# An Antibody Fv Against UPF0235 Protein KC479_03170

## The target and its site

The target is UPF0235 protein KC479_03170, a bacterial protein; the sequence shown may be one domain of it. The binder is an antibody Fv, made of a VH and a VL domain. Every structure and every outcome described here is computed, and no experiment stands behind any of them.

Target sequence: MRLKVRLIPRASRDAIAGFDASGNLRIRVTAPPVNGAANAAMLKLVARRLRLAPTSVVLVQGAASRTKVLDVPLDEEAVRSRLRH

Starting binder: VH: DVQLQESGPSLVKPSQTLSLTCSVTGDSDEIIEVSWIRKFPGNRLEYMGFVNDEDYTKYNPSLKSRISITRDTSKNQYYLDLNSVTTEDTATYYCANGLLFYWGQGTLVTVSA VL: DIVLTQSPATLSVTPGNSVSLSCRASQSIYNFLHWYQQKSHESPRLLIKYASQLDSGIPSRFSGSGSGTDFTLSINSVETEDFGMYFCQQFAQMPFTFGGGTKLEIK

Modelled complex:
Amino acid sequence: MRLKVRLIPRASRDAIAGFDASGNLRIRVTAPPVNGAANAAMLKLVARRLRLAPTSVVLVQGAASRTKVLDVPLDEEAVRSRLRH
Amino acid sequence: DVQLQESGPSLVKPSQTLSLTCSVTGDSDEIIEVSWIRKFPGNRLEYMGFVNDEDYTKYNPSLKSRISITRDTSKNQYYLDLNSVTTEDTATYYCANGLLFYWGQGTLVTVSA
Amino acid sequence: DIVLTQSPATLSVTPGNSVSLSCRASQSIYNFLHWYQQKSHESPRLLIKYASQLDSGIPSRFSGSGSGTDFTLSINSVETEDFGMYFCQQFAQMPFTFGGGTKLEIK
Repeated sequence: MRLKVRLIPRASRDAIAGFDASGNLRIRVTAPPVNGAANAAMLKLVARRLRLAPTSVVLVQGAASRTKVLDVPLDEEAVRSRLRH
Repeated sequence: DVQLQESGPSLVKPSQTLSLTCSVTGDSDEIIEVSWIRKFPGNRLEYMGFVNDEDYTKYNPSLKSRISITRDTSKNQYYLDLNSVTTEDTATYYCANGLLFYWGQGTLVTVSA
Repeated sequence: DIVLTQSPATLSVTPGNSVSLSCRASQSIYNFLHWYQQKSHESPRLLIKYASQLDSGIPSRFSGSGSGTDFTLSINSVETEDFGMYFCQQFAQMPFTFGGGTKLEIK
């Protein structure tokens, strides 16, 4: 599926903070928004949290935008299920 | 699939504004941002900037005072305006989706008196 | 800006031989690098995503490797249709930048 996300860099901790009203998954990372560090941290966090192989979560749009699109090899129901707890 | 196609004038006079249109067809749900790229004579590629579906833009700092990228959501069209052009702006101009997976055909724009 | 340095500028090869093209980044870009092929009067064609992921429909004789600052595009057993320009492009940080290209030509 194509998963819309909103990345918050330089946060106090790494966390997936749930979906906002627009359907964007909010993702907080401690990494700074420099040289792709925040994007790399986000991809690693999402893959780990969804128990997916690191290379299977792909950023497909929004590398330089706070709103991004990830390609995830799960359907939306599976993503939401794995994000609970 | 998504298709992108550039259109606009092939000749622009110095000091004028270069204006190009990118028309996007196919699965519009796959596109949340469009980028503009240009290729100079001599094979140098330059990323110019993007606009997304929230009208957020980022531009190459080298162009920031001259460039504007906008869109019309009702037409699935994206626009490039480059002000105050010189002969050094002669290039082939491309539009592409976000991470440059899909590119238009490109359009050559010559800036000449 | 992140500078991508491609080498060599020109690579002459006899069809059937294998080659490697280099792209070096001025700063770590993780694996946020794409490889493109561009022939005369054509748009860039995406070959490799994320340094090592072969794009759909690209022949398996193409492969990519590397991460951080040093990246390699390899072509096993070059075919006549492979001649043209090859560019690397980073998308780690704005402005996104391209390498200067490597021209692959017949020896």

Residues are numbered sequentially along each chain as shown, not by an antibody scheme.

The site combines three surfaces. Strands supply the basic residues Arg2, Lys4 and Arg6, the stretch from Val58 to Gln61, and Thr67 and Val69. A helix supplies Ala37, Asn39, Ala40 and Leu43. Loops add Asn35, Gly36 and the run from Gly62 to Arg66. In the starting model, VH covers mostly the strands and the 62–66 loop, while VL covers mostly Asn35, Gly36 and the helix. The site is therefore basic in one part, greasy in another, and lined with backbone that can hydrogen-bond.

## VH isoleucine 32 to leucine, VL tyrosine 30 to valine

Q: What's the likely effect of changing VH isoleucine 32 to leucine and VL tyrosine 30 to valine in the starting design?

A: Likely no real change, so neither edit is kept. In CDR-H1, Ile32 bonds through its backbone to target Gln61 and packs against Gln61 and Val69; Leu32 keeps all but the Val69 contact. In CDR-L1, Tyr30 covers target Asn35, Gly36, Ala37 and Ala40, whereas Val30 only grazes Asn35 and Ala40. VL Ala92 now packs against Asn35, which may offset part of the loss.

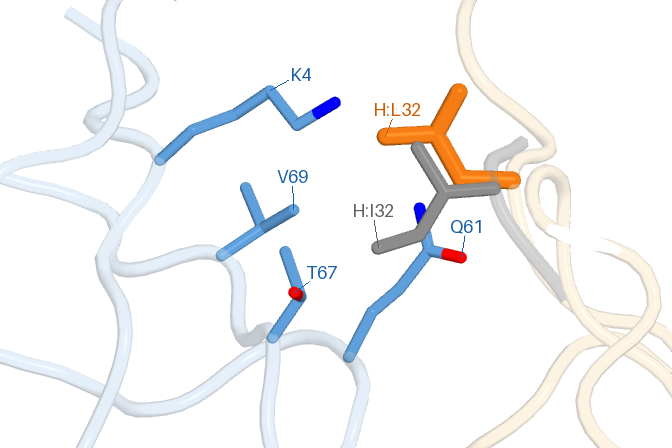
VH isoleucine 32 to leucine, with the old side chain in gray, the new one in orange, and target residues Lys4, Gln61, Thr67 and Val69 in blue. Here and below, any dashes link polar atoms that lie close in one sampled model; the discussion ignores those that don't recur across predictions.

## VH tyrosine 56 to leucine, VL tyrosine 30 to aspartate

Q: Is binding gained or reduced with VH tyrosine 56 to leucine and VL tyrosine 30 to aspartate?

A: Reduced, by prediction, and the best design so far stays as it was. VH Tyr56, in CDR-H2, packs on target Ser65, and VL Tyr30 lies over Asn35, Gly36, Ala37 and Ala40. The model places neither replacement reliably, so their new contacts can't be read. Aspartate probably suits the VL position poorly, since it puts a charge where an aromatic ring met small, largely nonpolar residues. The variant doesn't separate the two edits.

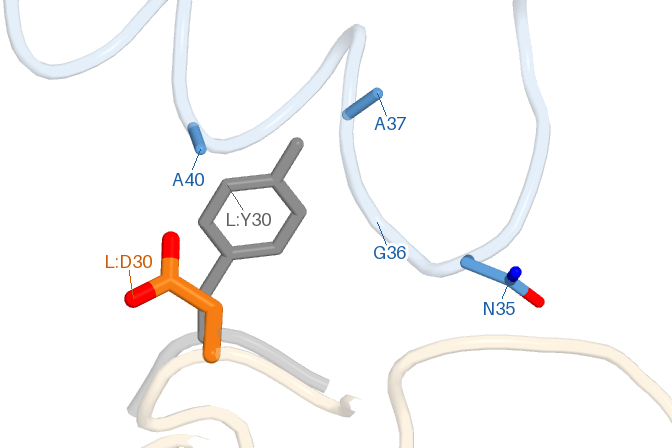
VL tyrosine 30 to aspartate, beside target residues Asn35, Gly36, Ala37 and Ala40.

## VH tyrosine 56 to phenylalanine, VL phenylalanine 96 to asparagine

Q: Does changing VH tyrosine 56 to phenylalanine and VL phenylalanine 96 to asparagine impair binding of this binder to the target?

A: Yes, binding is predicted to be impaired, and both edits are dropped. Tyr56 packs on target Ser65. VL Phe96, in CDR-L3, packs on Ala63 and Ala64. The modelled positions of the new side chains aren't dependable. One plausible reason is that polar asparagine can't replace phenylalanine's greasy contact with two alanines, though the loss of the tyrosine hydroxyl could also contribute.

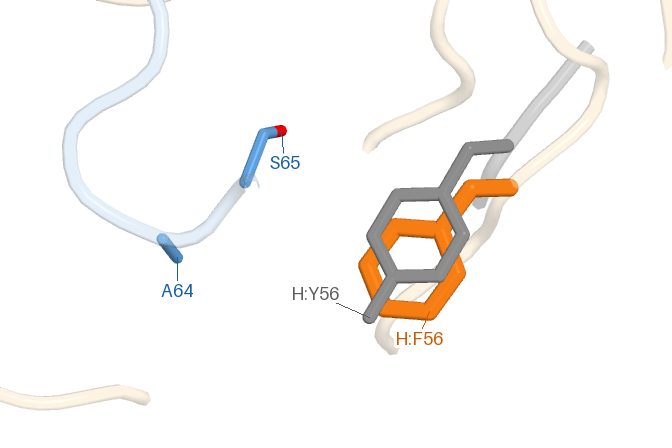
VH tyrosine 56 to phenylalanine, near target residues Ala64 and Ser65.

## VH leucine 99 to tryptophan, VL glutamine 93 to leucine

Q: What's the likely effect of VH leucine 99 to tryptophan together with VL glutamine 93 to leucine?

A: Likely a large loss in binding; the best design so far is unchanged. VH Leu99, in CDR-H3, packs on target Leu59 and Val60. VL Gln93, in CDR-L3, packs on Asn35 and its side chain hydrogen-bonds to that residue's backbone. No trustworthy placement emerges for either new residue. Tryptophan may be too bulky for leucine's place, and leucine can't make glutamine's side-chain hydrogen bond. Which matters more is unknown.

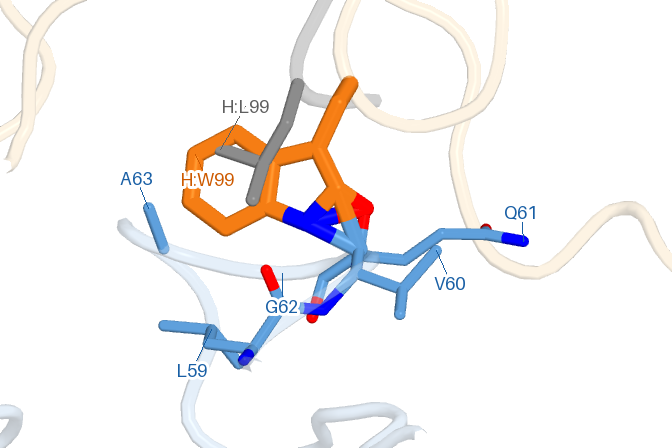
VH leucine 99 to tryptophan, with target residues Leu59, Val60, Gln61, Gly62 and Ala63.

## VH glutamate 30 to serine, VH phenylalanine 101 to leucine, VL methionine 94 to leucine

Q: Is binding gained or reduced when VH glutamate 30 becomes serine, VH phenylalanine 101 becomes leucine and VL methionine 94 becomes leucine?

A: Reduced, according to the prediction, so none of the three is carried forward. Before the edits, Glu30 in CDR-H1 bonds through its backbone to target Gln61, Phe101 in CDR-H3 packs on Val60, and VL Met94 in CDR-L3 packs on Ala64. The variant's contacts are too uncertain to interpret. Losing the aromatic ring at 101 could matter, but three edits at once leave the cause open.

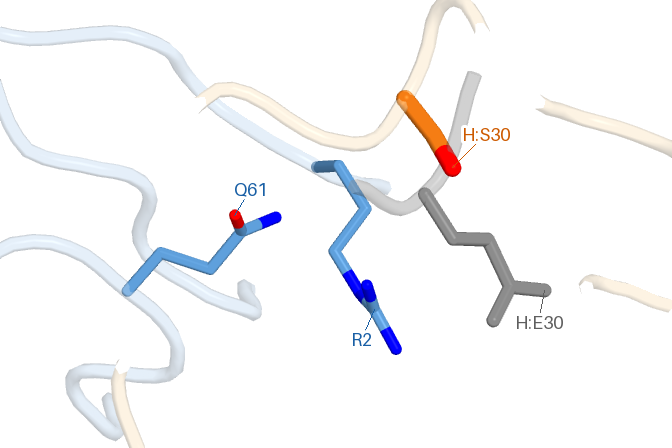
VH glutamate 30 to serine, near target residues Arg2 and Gln61.

## VH glutamate 30 to arginine, VH isoleucine 32 to leucine

Q: Does changing VH glutamate 30 to arginine and VH isoleucine 32 to leucine impair binding?

A: No, it is predicted to improve binding, and both edits carry forward in the new best design so far. The backbone hydrogen bonds from positions 30 and 32 to target Gln61 survive. Leu32 gives up isoleucine's packing on Gln61 and Val69, while VL Ala92 gains packing on Asn35. The contacts don't explain the gain: Arg30 even sits near target Arg2, where like charges should repel.

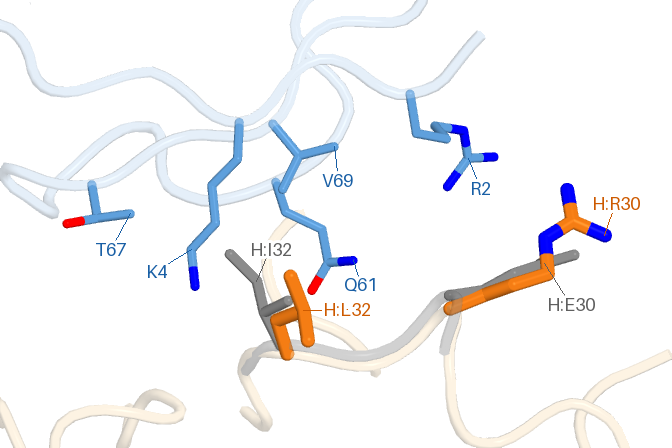
VH glutamate 30 to arginine and isoleucine 32 to leucine, with target residues Arg2, Lys4, Gln61, Thr67 and Val69.

## VH leucine 32 to tyrosine, VL glutamine 93 to asparagine

Q: What's the likely effect of VH leucine 32 to tyrosine with VL glutamine 93 to asparagine?

A: Likely no real change, and the best design so far keeps Leu32 and Gln93. Tyr32 retains the backbone bond to target Gln61 and adds packing on Gln61 and Val69. Asn93 still packs on Asn35 but loses the side-chain hydrogen bond to its backbone, perhaps because asparagine is shorter. The gain and the loss may cancel, or neither may count for much.

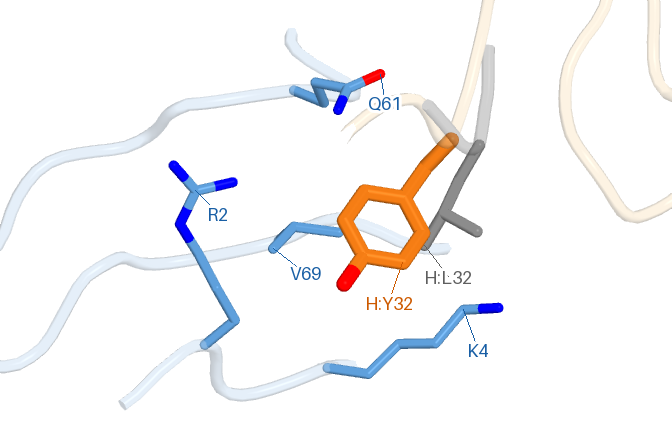
VH leucine 32 to tyrosine, with target residues Arg2, Lys4, Gln61 and Val69.

## VL serine 28 to isoleucine, VL phenylalanine 32 to methionine

Q: Is binding gained or reduced with VL serine 28 to isoleucine and VL phenylalanine 32 to methionine?

A: Reduced, and by a large predicted margin; both edits are dropped. Both residues sit in CDR-L1. Position 28 touches target Asn35 only lightly before and after. Phe32 packs on Gly36, Asn39, Ala40 and Leu43; Met32 keeps the first three and loses Leu43. Methionine's flexible, non-aromatic chain may fill this spot less well. VH Arg30 also loses its backbone bond to Gln61, so the damage isn't confined to VL.

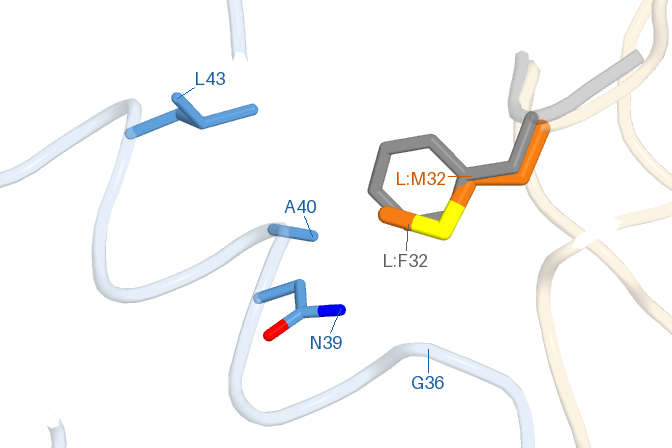
VL phenylalanine 32 to methionine, with target residues Gly36, Asn39, Ala40 and Leu43.

## VH isoleucine 31 to glutamine, VH glutamate 33 to lysine

Q: Does changing VH isoleucine 31 to glutamine and VH glutamate 33 to lysine impair binding of this binder to the target?

A: Yes, binding is predicted to be badly impaired, and the best design so far stands. In CDR-H1, Ile31 only brushes target Gln61, while Glu33 bonds to Gln61 through its backbone. The model can't position the replacements with any certainty. The likelier culprit is lysine, which reverses the charge facing a site rich in arginine and lysine, but the variant doesn't isolate it.

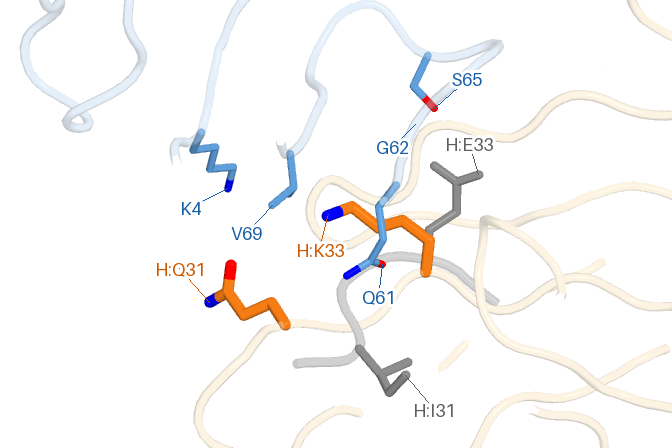
VH glutamate 33 to lysine and isoleucine 31 to glutamine, laid onto the earlier design's pose, with target residues Lys4, Gln61, Gly62, Ser65 and Val69.

## VH tyrosine 56 to phenylalanine, VL serine 28 to tyrosine, VL phenylalanine 32 to isoleucine

Q: What's the likely effect of VH tyrosine 56 to phenylalanine, VL serine 28 to tyrosine and VL phenylalanine 32 to isoleucine combined?

A: Likely a large loss in binding, so all three are discarded. Tyr56 packs on target Ser65, Ser28 lightly touches Asn35, and VL Phe32 packs on Gly36, Asn39, Ala40 and Leu43. The new contacts can't be resolved. Isoleucine is greasy but has no aromatic ring, which may be what position 32 misses; the other two edits could share the blame.

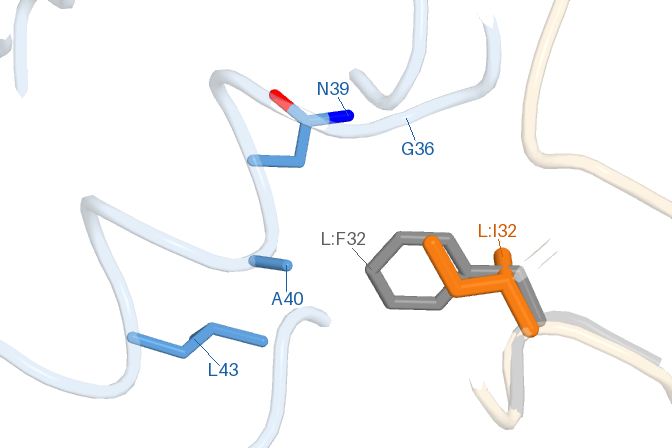
VL phenylalanine 32 to isoleucine, with target residues Gly36, Asn39, Ala40 and Leu43.

## VH asparagine 52 to glutamine, VL glutamine 93 to asparagine

Q: Is binding gained or reduced with VH asparagine 52 to glutamine and VL glutamine 93 to asparagine?

A: Neither; it's predicted to be unchanged, and the edits aren't kept. In CDR-H2, Asn52 makes only slight contact with target Ser65. The longer Gln52 hydrogen-bonds to Ser65 and to the backbone of Thr67, and packs on Thr67. VH Leu99 gains a backbone pairing with Val60 and packing on Ala63, but leaves Gln61. Asn93 again loses the hydrogen bond to Asn35's backbone. More contacts here don't bring a better predicted outcome.

## VH isoleucine 31 to valine, VH leucine 99 to valine, VL aspartate 55 to glutamate

Q: Does changing VH isoleucine 31 to valine, VH leucine 99 to valine and VL aspartate 55 to glutamate impair binding?

A: No, binding is predicted to improve, and all three edits join the best design so far. Position 31 still only brushes target Gln61, and VL position 55, in CDR-L2, has no steady target contact either way. Val99 drops leucine's packing on Leu59 and Gln61, keeps Val60, and gains a backbone pairing with Val60. That pairing also appeared in the previous variant without a gain, so it can't be the whole explanation.

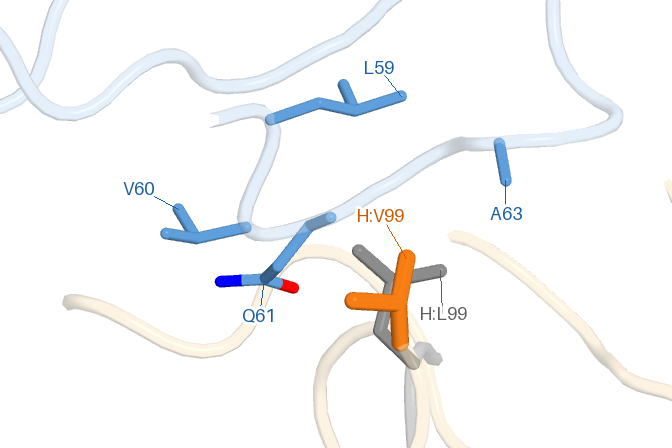
VH leucine 99 to valine, with target residues Leu59, Val60, Gln61 and Ala63.

## VH phenylalanine 101 to leucine, VL asparagine 31 to aspartate

Q: What's the likely effect of VH phenylalanine 101 to leucine and VL asparagine 31 to aspartate?

A: Likely a loss in binding, and Phe101 and Asn31 stay. Leu101 still packs on target Val60, and VL position 31 has no steady contact before or after. VL Ala92 loses its packing on Asn35. Leucine's lack of an aromatic ring may weaken the contact with Val60, but the aspartate's added charge can't be ruled out.

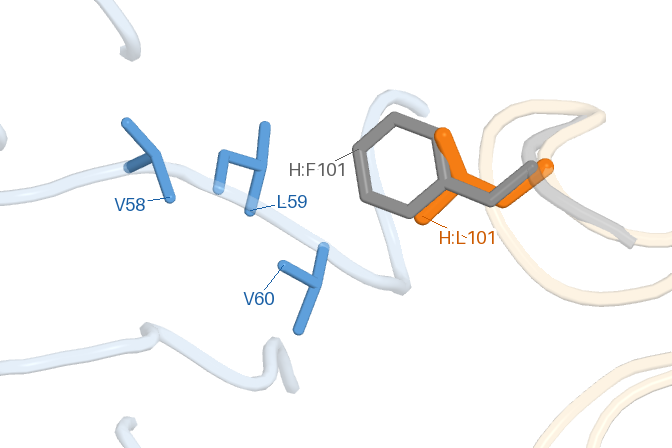
VH phenylalanine 101 to leucine, with target residues Val58, Leu59 and Val60.

## VL phenylalanine 32 to asparagine, VL tyrosine 50 to leucine

Q: Is binding gained or reduced with VL phenylalanine 32 to asparagine and VL tyrosine 50 to leucine?

A: Reduced, with a large predicted loss; neither edit is kept. Phe32 packs on target Gly36, Asn39, Ala40 and Leu43. Tyr50, in CDR-L2, packs on Val58 and Leu59, and its side chain hydrogen-bonds to Leu59's backbone. The replacements have no dependable modelled contacts. Each seems to put the wrong chemistry in place: asparagine is polar where a ring packed, and leucine can't hydrogen-bond through its side chain.

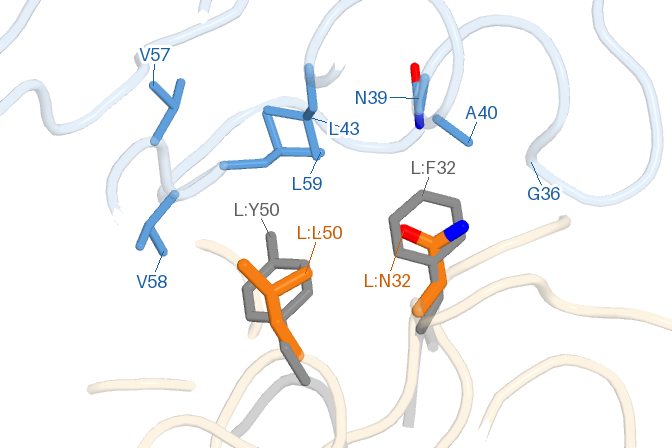
VL tyrosine 50 to leucine and phenylalanine 32 to asparagine, with target residues Gly36, Asn39, Ala40, Leu43, Val57, Val58 and Leu59.

## VH asparagine 52 to aspartate, VH aspartate 53 to phenylalanine

Q: Does changing VH asparagine 52 to aspartate and VH aspartate 53 to phenylalanine impair binding of this binder to the target?

A: No, it is predicted to improve binding, and both edits are carried forward. In CDR-H2, Asp52 hydrogen-bonds to target Ser65, which Asn52 only grazed. Phe53 gives up aspartate's salt bridge with Lys4 and packs on Thr67 instead. Nearby, Glu33 gains packing on Gln61, and Phe50 and Tyr56 gain packing on Ser65. This broader packing may outweigh the lost salt bridge, though the pair can't be split.

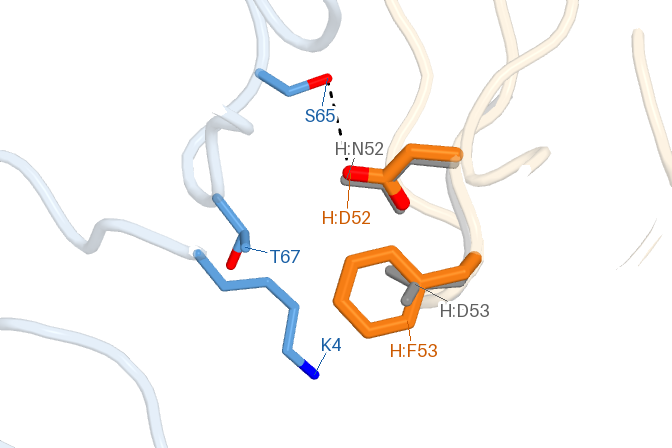
VH aspartate 53 to phenylalanine and asparagine 52 to aspartate, with target residues Lys4, Ser65 and Thr67.

## VH glutamate 33 to aspartate, VH tyrosine 56 to tryptophan, VL tyrosine 30 to lysine

Q: What's the likely effect of VH glutamate 33 to aspartate, VH tyrosine 56 to tryptophan and VL tyrosine 30 to lysine?

A: Likely a large loss in binding, and the best design so far is untouched. Glu33 packs on target Gln61, bonds to it through its backbone, and reaches Gly62's backbone with its side chain. Tyr56 packs on Ser65 and Arg66, and VL Tyr30 covers Asn35, Gly36, Ala37 and Ala40. The altered residues can't be placed reliably. Aspartate may simply be too short to replace glutamate, but any of the three could be responsible.

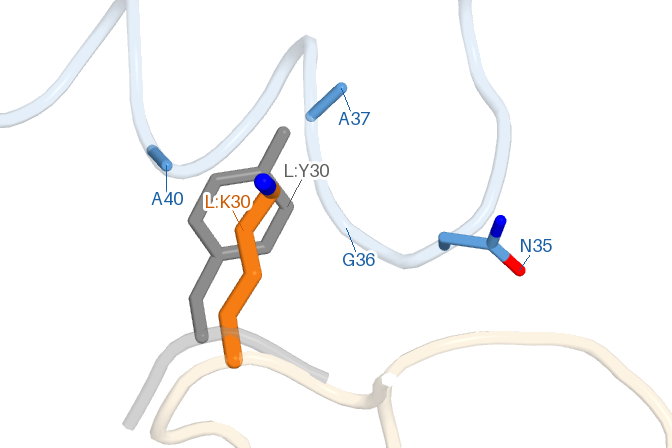
VL tyrosine 30 to lysine, with target residues Asn35, Gly36, Ala37 and Ala40.

## VH aspartate 52 to glutamate, VH tyrosine 56 to aspartate

Q: Is binding gained or reduced with VH aspartate 52 to glutamate and VH tyrosine 56 to aspartate?

A: Reduced, by a large margin in the prediction, so both are rejected. Glu52 loses aspartate's hydrogen bond to target Ser65 and only grazes it. Asp56 has no steady contact where Tyr56 packed on Ser65 and Arg66, and Glu33 loses its packing on Gln61. A small acid can't supply tyrosine's broad surface, which probably contributes.

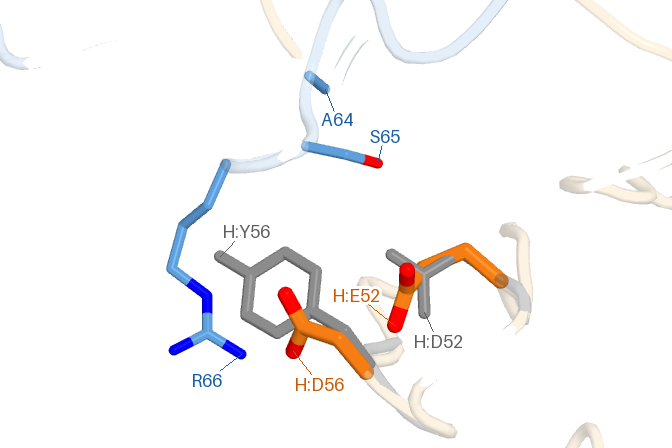
VH tyrosine 56 to aspartate and aspartate 52 to glutamate, with target residues Ala64, Ser65 and Arg66.

## VL tyrosine 30 to phenylalanine, VL alanine 92 to serine

Q: Does changing VL tyrosine 30 to phenylalanine and VL alanine 92 to serine impair binding?

A: No; binding is predicted to be left intact, but with no gain the edits aren't adopted. Phe30 keeps its packing on target Gly36, Ala37 and Ala40 and loses Asn35. Ser92 keeps the backbone pairing with Gly36 and swaps alanine's packing on Asn35 for a side-chain hydrogen bond to that residue's backbone. VL Phe96 loses its packing on Ala64. These small exchanges may roughly balance.

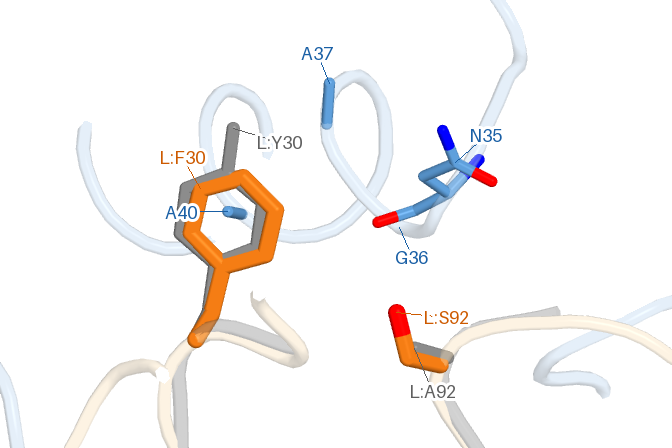
VL tyrosine 30 to phenylalanine and alanine 92 to serine, with target residues Asn35, Gly36, Ala37 and Ala40.

## The overall best design

The overall best is the design that gained VH aspartate 52 and phenylalanine 53. It also carries VH arginine 30, valine 31, leucine 32 and valine 99, and VL glutamate 55. It is predicted to bind far better than the starting design, and its modelled interface earns moderate confidence.

Final binder: VH: DVQLQESGPSLVKPSQTLSLTCSVTGDSDRVLEVSWIRKFPGNRLEYMGFVDFEDYTKYNPSLKSRISITRDTSKNQYYLDLNSVTTEDTATYYCANGVLFYWGQGTLVTVSA VL: DIVLTQSPATLSVTPGNSVSLSCRASQSIYNFLHWYQQKSHESPRLLIKYASQLESGIPSRFSGSGSGTDFTLSINSVETEDFGMYFCQQFAQMPFTFGGGTKLEIK

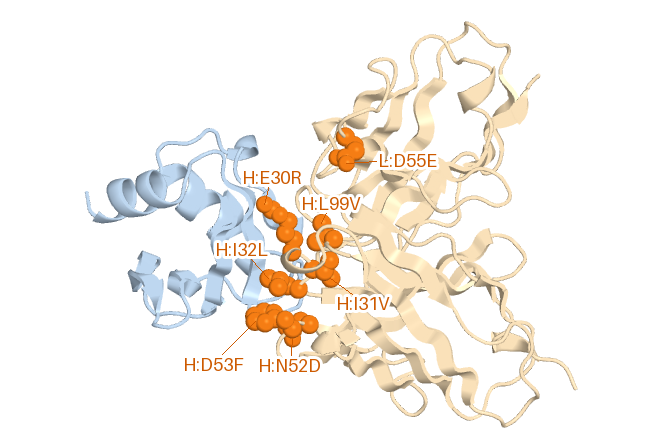
The whole final complex, with the target in pale blue, the binder in pale orange, and the side chains that differ from the start as orange spheres.

## What this target wants from a binder

Over the helix and Asn35, the predictions favor an aromatic VL surface. Phenylalanine at VL 32 looks most important: methionine, isoleucine and asparagine each appear in variants with large predicted losses, though always beside another edit. VL 30 is more forgiving. Valine and phenylalanine pass without real change, while aspartate and lysine appear only in losing variants, so a charge is best avoided there. At VL 93, asparagine is tolerated in place of glutamine, but leucine sits in a badly losing pair. Tyrosine at VL 50 and phenylalanine at VL 96 are also worth keeping, on thinner evidence.

Over the strands, VH 32 accepts isoleucine, leucine or tyrosine, perhaps because its backbone makes the lasting bond to target Gln61. VH 99 favors a modest aliphatic side chain over tryptophan, and VH 101 favors phenylalanine over leucine, although no variant isolates either position.

Around the 62–66 loop, the predictions favor tyrosine at VH 56, where leucine, phenylalanine, tryptophan and aspartate all occur in losing variants. They also favor glutamate at VH 33 over lysine or aspartate. Aspartate at VH 52 with phenylalanine at VH 53 works as a pair. VH Glu54, never edited, keeps a modelled salt bridge with target Arg6, so acidity still has a place near the basic strands.

Two cautions remain. Arginine at VH 30 belongs to an improving pair despite lying near target Arg2, so a simple charge rule doesn't explain everything. And because every variant changes more than one residue, these preferences are best read as leads for single-edit tests.